# Ranking minibinder variants against Listeria Lin1768

The target is the Lin1768 protein from Listeria.

Target sequence: MKNSIDYIKTVQNVKRFFEEFQYLVFLLGPRNKIQLNSEGIVEKKLITDDSSDITAIGKLVQLYTEILNTMKPLHRFILIKCYIDKQKDIATMMELPYEIAQFKRIKKQAVLSLAEELEIIVEKN

Starting binder sequence: MSRADRKLARAFLQALIAFSRQYEKHGPEGLERAIARTRREWERDLPDHPDAPGVLELLIMAFRQSQ

A model of the two together, with the target as the first chain:
Amino acid sequence: MKNSIDYIKTVQNVKRFFEEFQYLVFLLGPRNKIQLNSEGIVEKKLITDDSSDITAIGKLVQLYTEILNTMKPLHRFILIKCYIDKQKDIATMMELPYEIAQFKRIKKQAVLSLAEELEIIVEKN
Amino acid sequence: MSRADRKLARAFLQALIAFSRQYEKHGPEGLERAIARTRREWERDLPDHPDAPGVLELLIMAFRQSQ
């Protein structure tokens, strides 16, 4: 596994995904943002314009939201905190009952799980 | 969500990654080559998706405006 996956470049792809996902959500309405509700689920209700271009963007946002919401809750939490909220690993770890080594392993699992589902894993070579 | 819509969403993300990488690696000329290649790929892979042309042009516009 490790020798076949370029983790650094895969993380870069996951960062690019979240940046564009945030932009798409903004295009649906400038007051929209990606956030977890009280149940730890990415909020699905957004303010939208009814133009045809906005409808296509809405389909993309819905799919990406569904992908995140089918992930393990712990993985979703870590990814949103780290890549949407831009929270440092130490701060995110302190909201969880894990020590740094285990937190980093879980974060790597979360990144790879999302990257696999989005088909953005980068292989070495 | 339909199978075609899922295919469009995955194609969108692949185009995003290609545009970002080619711009970072080769500047505006790299971006334009990636755009041209992506147009051909989407014509091949998404020929009848009604939203594909509009989504692709929106992505292209976003990258050109962000420069």
């Amino acid at each position: 596994m490790k020798n076949s996956i370029d983790y650094i470049k895969t993380v870069q792809n996951v960062k690019r995904f979240f940046e564009e996902f945030q932009y798409l959500v903004f295009l649906l309405g400038p007051r929209n943002k990606i956030q977890l509700n009280s149940e730890g689920i990415v909020e699905k209700k957004l303010i939208t314009d009814d133009s045809s271009d906005i409808t296509a963007i809405g389909k993309l946002v819905q799919l990406y939201t569904e992908i995140l919401n089918t992930m393990k809750p712990l993985h979703r939490f870590i990814l949103i905190k780290c890549y949407i909220d831009k929270q440092k690993d130490i701060a995110t770890m302190m909201e969880l009952p894990y020590e740094i080594a285990q937190f980093k392993r879980i974060k790597k699992q979360a990144v790879l799980s999302l990257a696999e589902e989005l088909e953005i894993i980068v292989e070495k070579n | 969500m339909s199978r075609a819509d899922r295919k469009l969403a995955r194609a969108f993300l692949q185009a995003l990654i290609a545009f970002s990488r080619q711009y970072e690696k080769h500047g505006p000329e790299g971006l334009e080559r990636a755009i041209a290649r992506t147009r051909r790929e989407w014509e091949r892979d998404l020929p009848d998706h009604p939203d594909a042309p509009g989504v692709l042009e929106l992505l292209i516009m976003a990258f050109r405006q962000s420069q």

Nothing here has been tested at the bench: all structures and effects on binding are computed predictions.

## D5->R

The parent, always the best design so far, is initially the starting binder. What does D5->R in its first helix do?

Result: The change is expected to reduce affinity sharply. Binder D5 forms a salt bridge with target K59, whereas the mutant cannot be placed reliably on the target. Arginine probably turns attraction into repulsion.

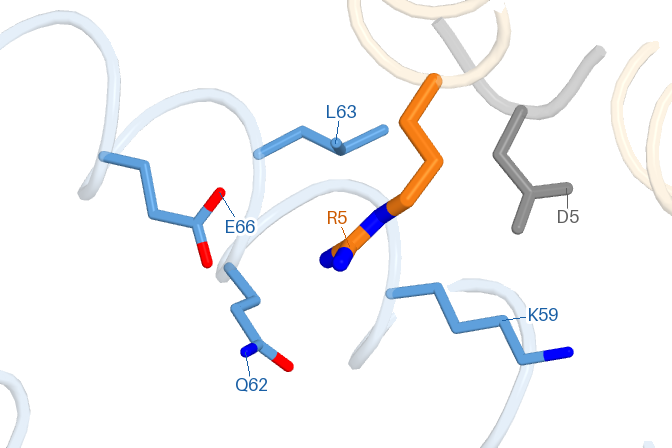
D5->R near target K59, Q62, L63 and E66, with the old side chain gray, the new one orange and target residues blue. Only one of the repeated predictions is pictured each time, with dashes for its possible hydrogen bonds; the text counts only contacts that most of the models share.

## D5->K

How does lysine fare at the same position?

Result: Predicted affinity falls with D5->K, and again no dependable binding arrangement emerges. Both positive replacements lose to aspartate, suggesting that target K59 favors an acidic partner.

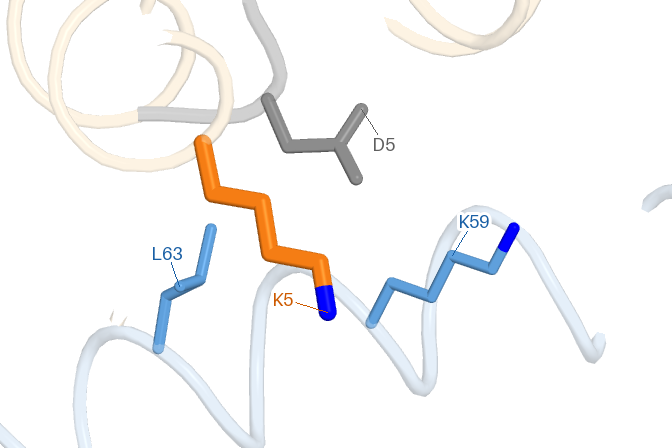
D5->K beside target K59 and L63.

## R6->P

What follows from R6->P, one residue along the helix?

Result: This mutant is expected to have reduced affinity. Binder R6 rests against target L63, but with proline the complex is uncertain. Proline lacks a backbone amide hydrogen and may disturb the helix.

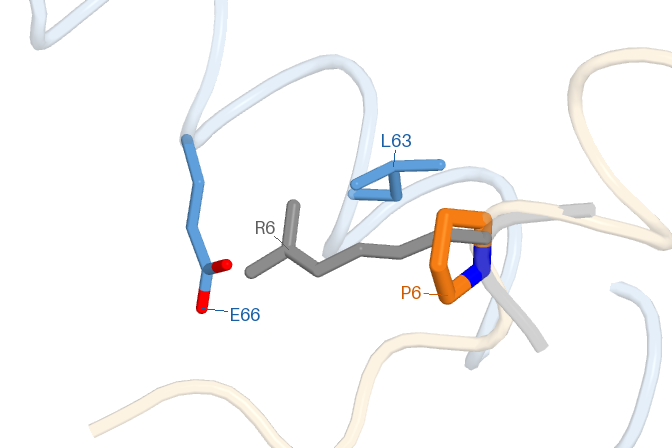
R6->P with target L63 and E66.

## R21->E

How does the charge reversal R21->E, later in helix 1, compare with the parent?

Result: It is expected to enhance affinity greatly. Binder R21 hydrogen-bonds to target N13 but sits near the positive target R16. E21 gives up that bond for a salt bridge with R16, plausibly replacing repulsion with attraction. This mutant becomes the parent.

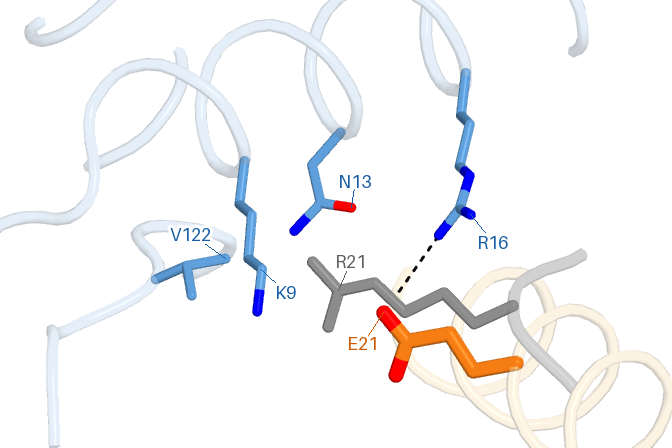
R21->E among target K9, N13, R16 and V122.

## D51->E

What does lengthening an acidic side chain in helix 3, D51->E, do?

Result: Reduced affinity is expected. Binder D51 lies against target K59, while E51 finds no lasting partner, and binder R10 loses its links to target E117. With the charge unchanged, side-chain length seems to matter.

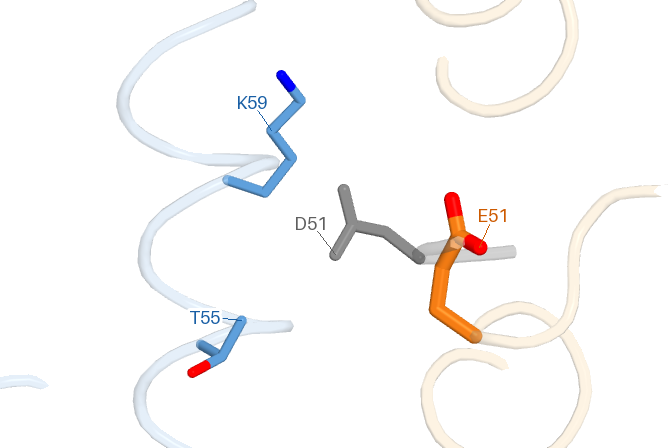
D51->E near target T55 and K59.

## L13->R

What is the effect of L13->R in the middle of helix 1?

Result: A large loss of affinity is predicted. Binder L13 nestles against target F17, L118 and I120, and the mutant has no convincing placement. That hydrophobic patch probably cannot compensate for stripping water from a charged group.

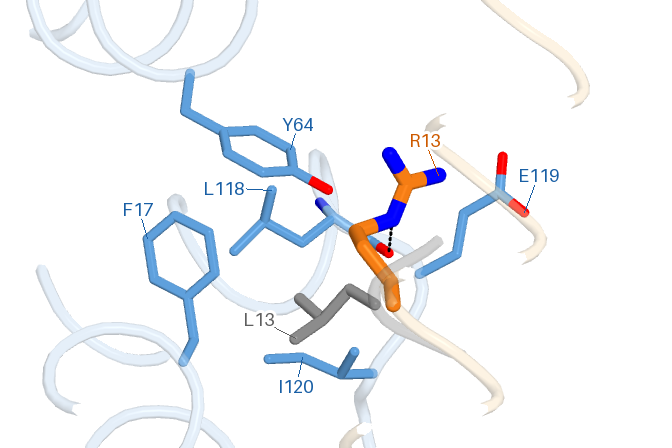
L13->R with target F17, Y64, L118 and I120.

## Q14->V

How does Q14->V, a polar-to-nonpolar change in helix 1, turn out?

Result: Valine is expected to reduce affinity. Binder Q14 hydrogen-bonds to the backbone of target E119. Valine's side chain cannot make that bond, and it keeps no steady hold on the target.

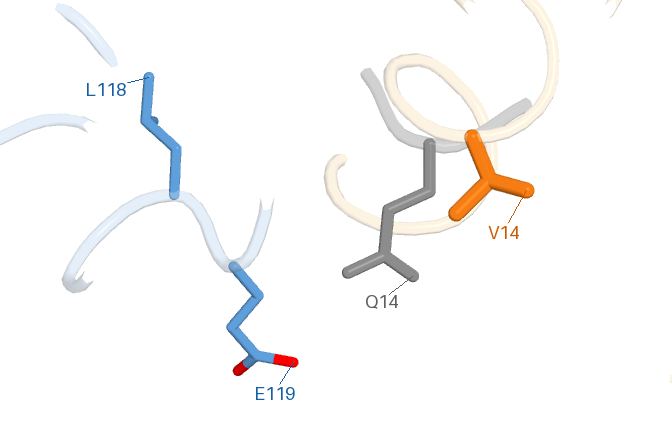
Q14->V beside target L118 and E119.

## I17->V

What happens when I17->V removes one carbon from a helix 1 side chain?

Result: Predicted affinity drops steeply. Binder I17 touches target N13 and I120, but V17 reaches only N13. The hydrophobic contact with I120 appears important, though contacts made by binder M1, R6 and L8 also disappear.

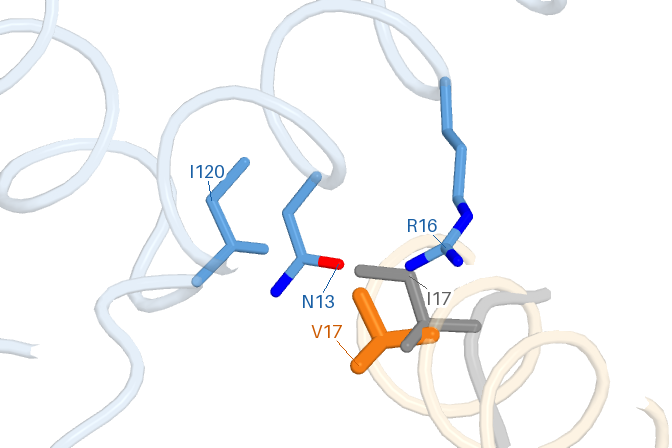
I17->V with target N13, R16 and I120.

## L16->Q

Where does L16->Q, also in helix 1, rank against the parent?

Result: Affinity is expected to stay about the same. Binder L16 leans on target E20, while Q16 only grazes target R16 and E20. The leucine contact seems to contribute little, and the parent is retained.

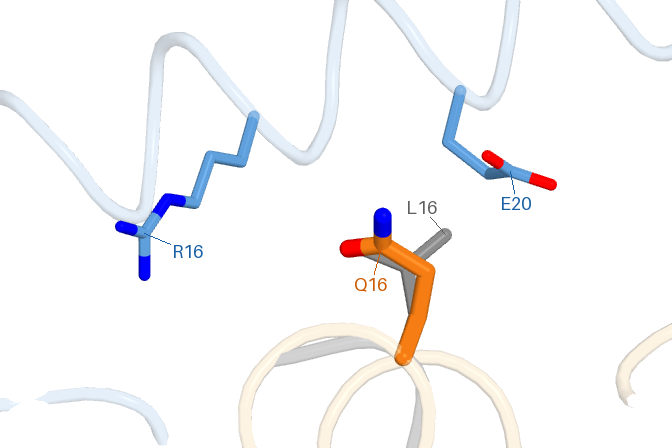
L16->Q near target R16 and E20.

## F12->R

What comes of exchanging a helix 1 aromatic ring for a positive charge, F12->R?

Result: The exchange is expected to reduce affinity. Binder F12 contacts target E20, L60 and Y64. R12 makes a salt bridge with E20 but leaves L60 and Y64, and the new charge pair apparently does not offset the cost of accommodating arginine.

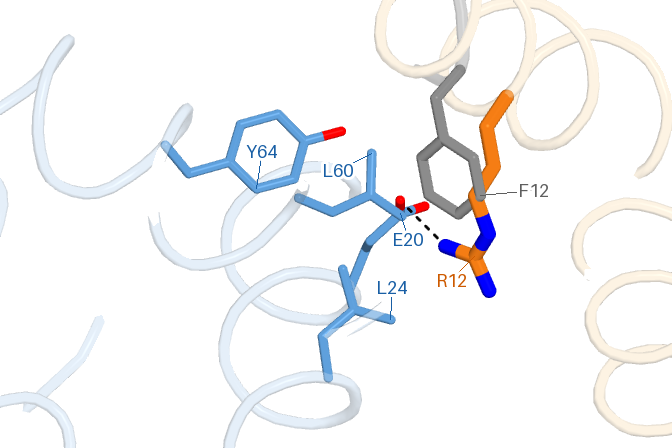
F12->R among target E20, L24, L60 and Y64.

## E21->Y

How does the binder respond to E21->Y?

Result: Greatly reduced affinity is expected. The salt bridge from binder E21 to target R16 vanishes, and tyrosine forms no persistent contact instead. Glutamate outranks both arginine and tyrosine here, pointing to negative charge as the useful feature.

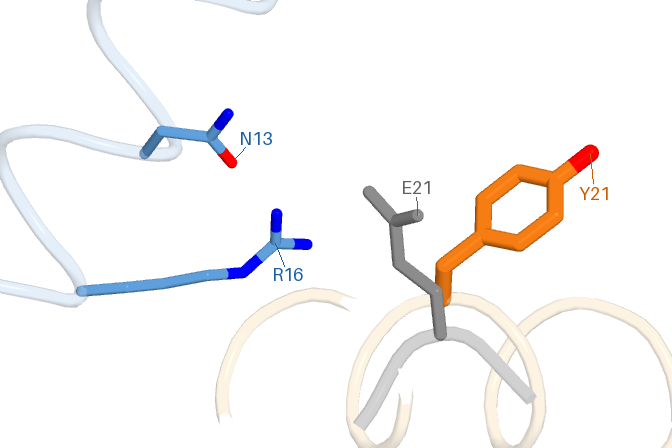
E21->Y beside target N13 and R16.

## F12->I

What does F12->I, a swap between hydrophobic residues, do?

Result: It is expected to reduce affinity severely. Binder F12 meets target E20, L60 and Y64, but the mutant yields no trustworthy complex, so its contacts cannot explain the loss. Isoleucine's branching close to the backbone may fit poorly.

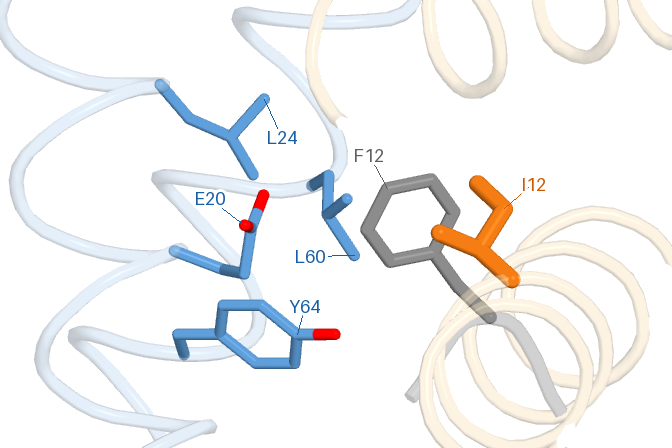
F12->I with target E20, L24, L60 and Y64.

## A9->Y

What is the outcome of enlarging a helix 1 side chain with A9->Y?

Result: Affinity is predicted to decline. Binder A9 sits against target L63 and Y64, and its backbone hydrogen-bonds to Y64. Y9 touches both and adds target I67, but the hydrogen bond is lost, as are the contacts of binder M1 with target E66 and I67. The ring may crowd an already close fit.

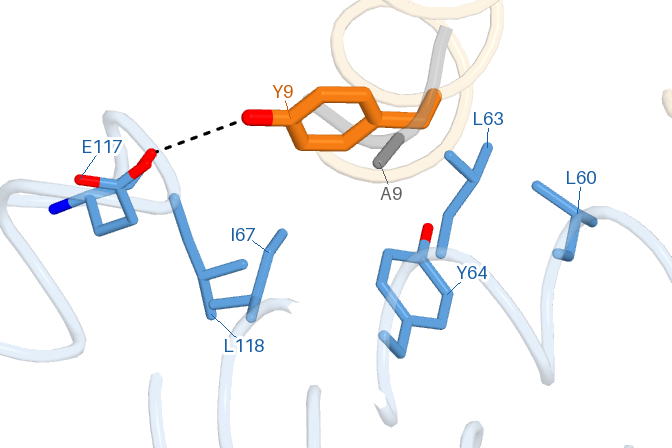
A9->Y among target L60, L63, Y64 and I67.

## Q14->I

How does Q14->I compare with the parent?

Result: Isoleucine is expected to reduce affinity. The hydrogen bond from binder Q14 to the target E119 backbone goes, I14 has no stable partner, and the binder shifts position. Binder R10 picks up a bond to that backbone, apparently without making up the difference.

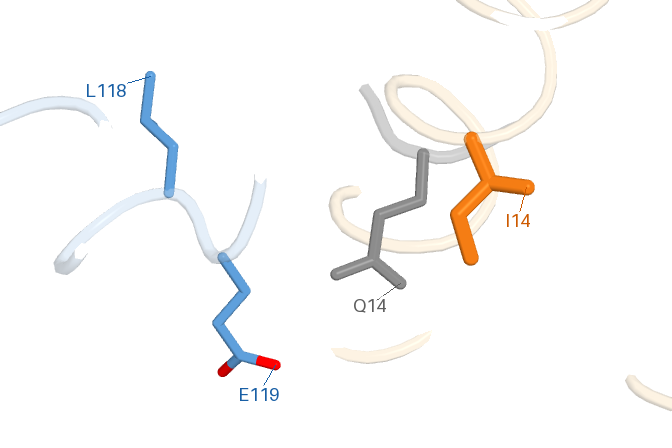
Q14->I near target L118 and E119.

## L13->A

What does shortening a side chain with L13->A do?

Result: This change is expected to enhance affinity. Binder L13 contacts target F17, L118 and I120; A13 keeps L118 and gains a backbone hydrogen bond to target Y64. A small, uncharged residue may let the helix seat better. The mutant, R21->E/L13->A, becomes the parent.

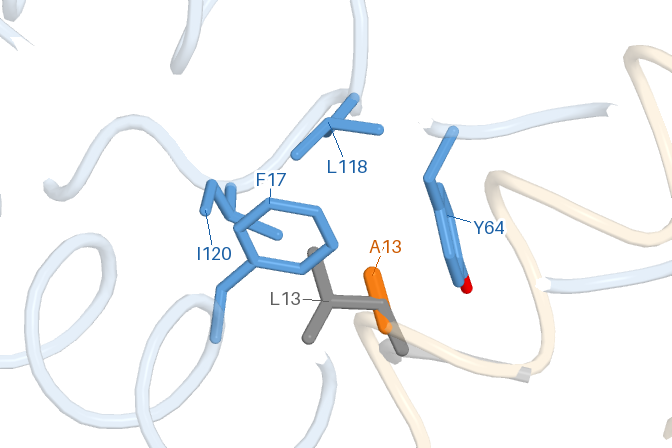
L13->A with target F17, Y64, L118 and I120.

## F12->G

What happens when F12->G removes the side chain altogether?

Result: Enhanced affinity is expected. In this parent, binder F12 touches target L24, L60 and Y64, whereas G12 merely brushes L60 and Y64. Meanwhile binder L8, L16 and L58 gain contacts with target L63, L24 and A56, respectively. Glycine may free room that arginine and isoleucine do not, although those were tried with L13 still present. F12->G is carried forward.

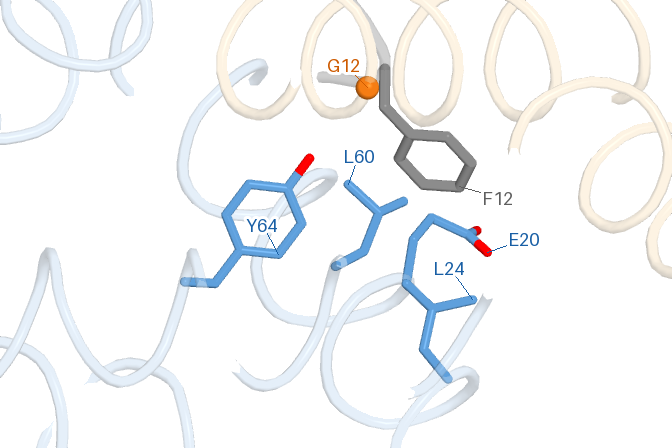
F12->G among target E20, L24, L60 and Y64.

## L16->M

How does the more flexible side chain of L16->M fare?

Result: Predicted affinity is essentially unchanged. Binder M16 keeps leucine's contacts with target E20 and L24 and extends to target F17 and Y64. Wider contact brings no clear advantage, so L16 stays.

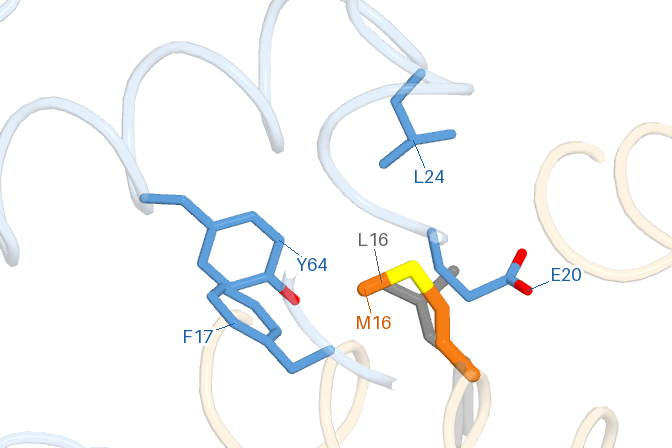
L16->M with target F17, E20, L24 and Y64.

## Q14->N

What is the effect of a shorter amide, Q14->N?

Result: The change is expected to leave affinity much as it is. Binder N14, like Q14, hydrogen-bonds to the target E119 backbone. Set beside valine and isoleucine, this suggests that the bond matters more than exact length. The parent keeps Q14.

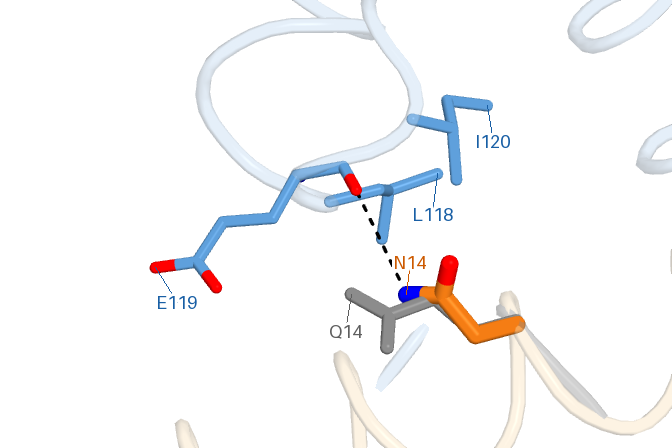
Q14->N beside target L118, E119 and I120.

## F12->G/L13->A/R21->E

The best design overall carries F12->G/L13->A/R21->E, which together are expected to enhance affinity greatly over the start.

Final binder sequence: MSRADRKLARAGAQALIAFSEQYEKHGPEGLERAIARTRREWERDLPDHPDAPGVLELLIMAFRQSQ

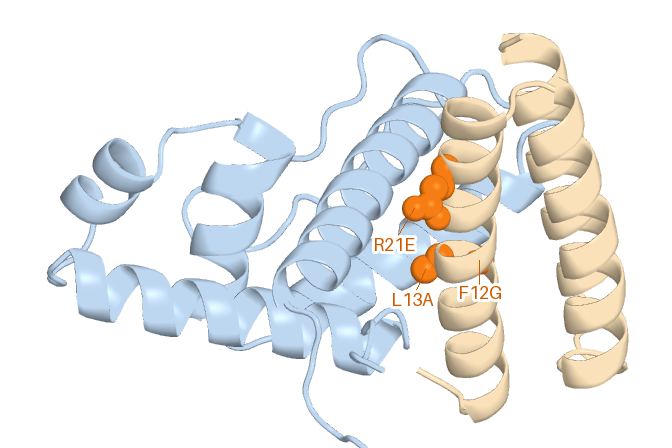
The whole final complex, with the target pale blue, the binder pale orange and the changes F12->G/L13->A/R21->E as orange spheres.

## What Lin1768 wants from a binder

The predictions favor an interface carried by binder helix 1, with support from helix 3. Acidic residues suit the target's positive sites: binder D5 and D51 face target K59, while binder E21 and E24 face target R16. In the final complex, E24 makes the salt bridge with R16 and E21 lies against it.

Near target Y64, the predictions favor small residues, namely binder A9, G12 and A13. Binder position 17 instead needs enough hydrophobic reach to meet target I120, and position 14 does best with an amide that can bond to the target E119 backbone. Position 16 is tolerant, accepting leucine, glutamine or methionine.

On the binder, the predictions argue against positive charge at 5, 12, 13 or 21, proline at 6, tyrosine at 9 or 21, and isoleucine at 12. They also disfavor valine or isoleucine at 14, shortening I17 to valine and lengthening D51 to glutamate.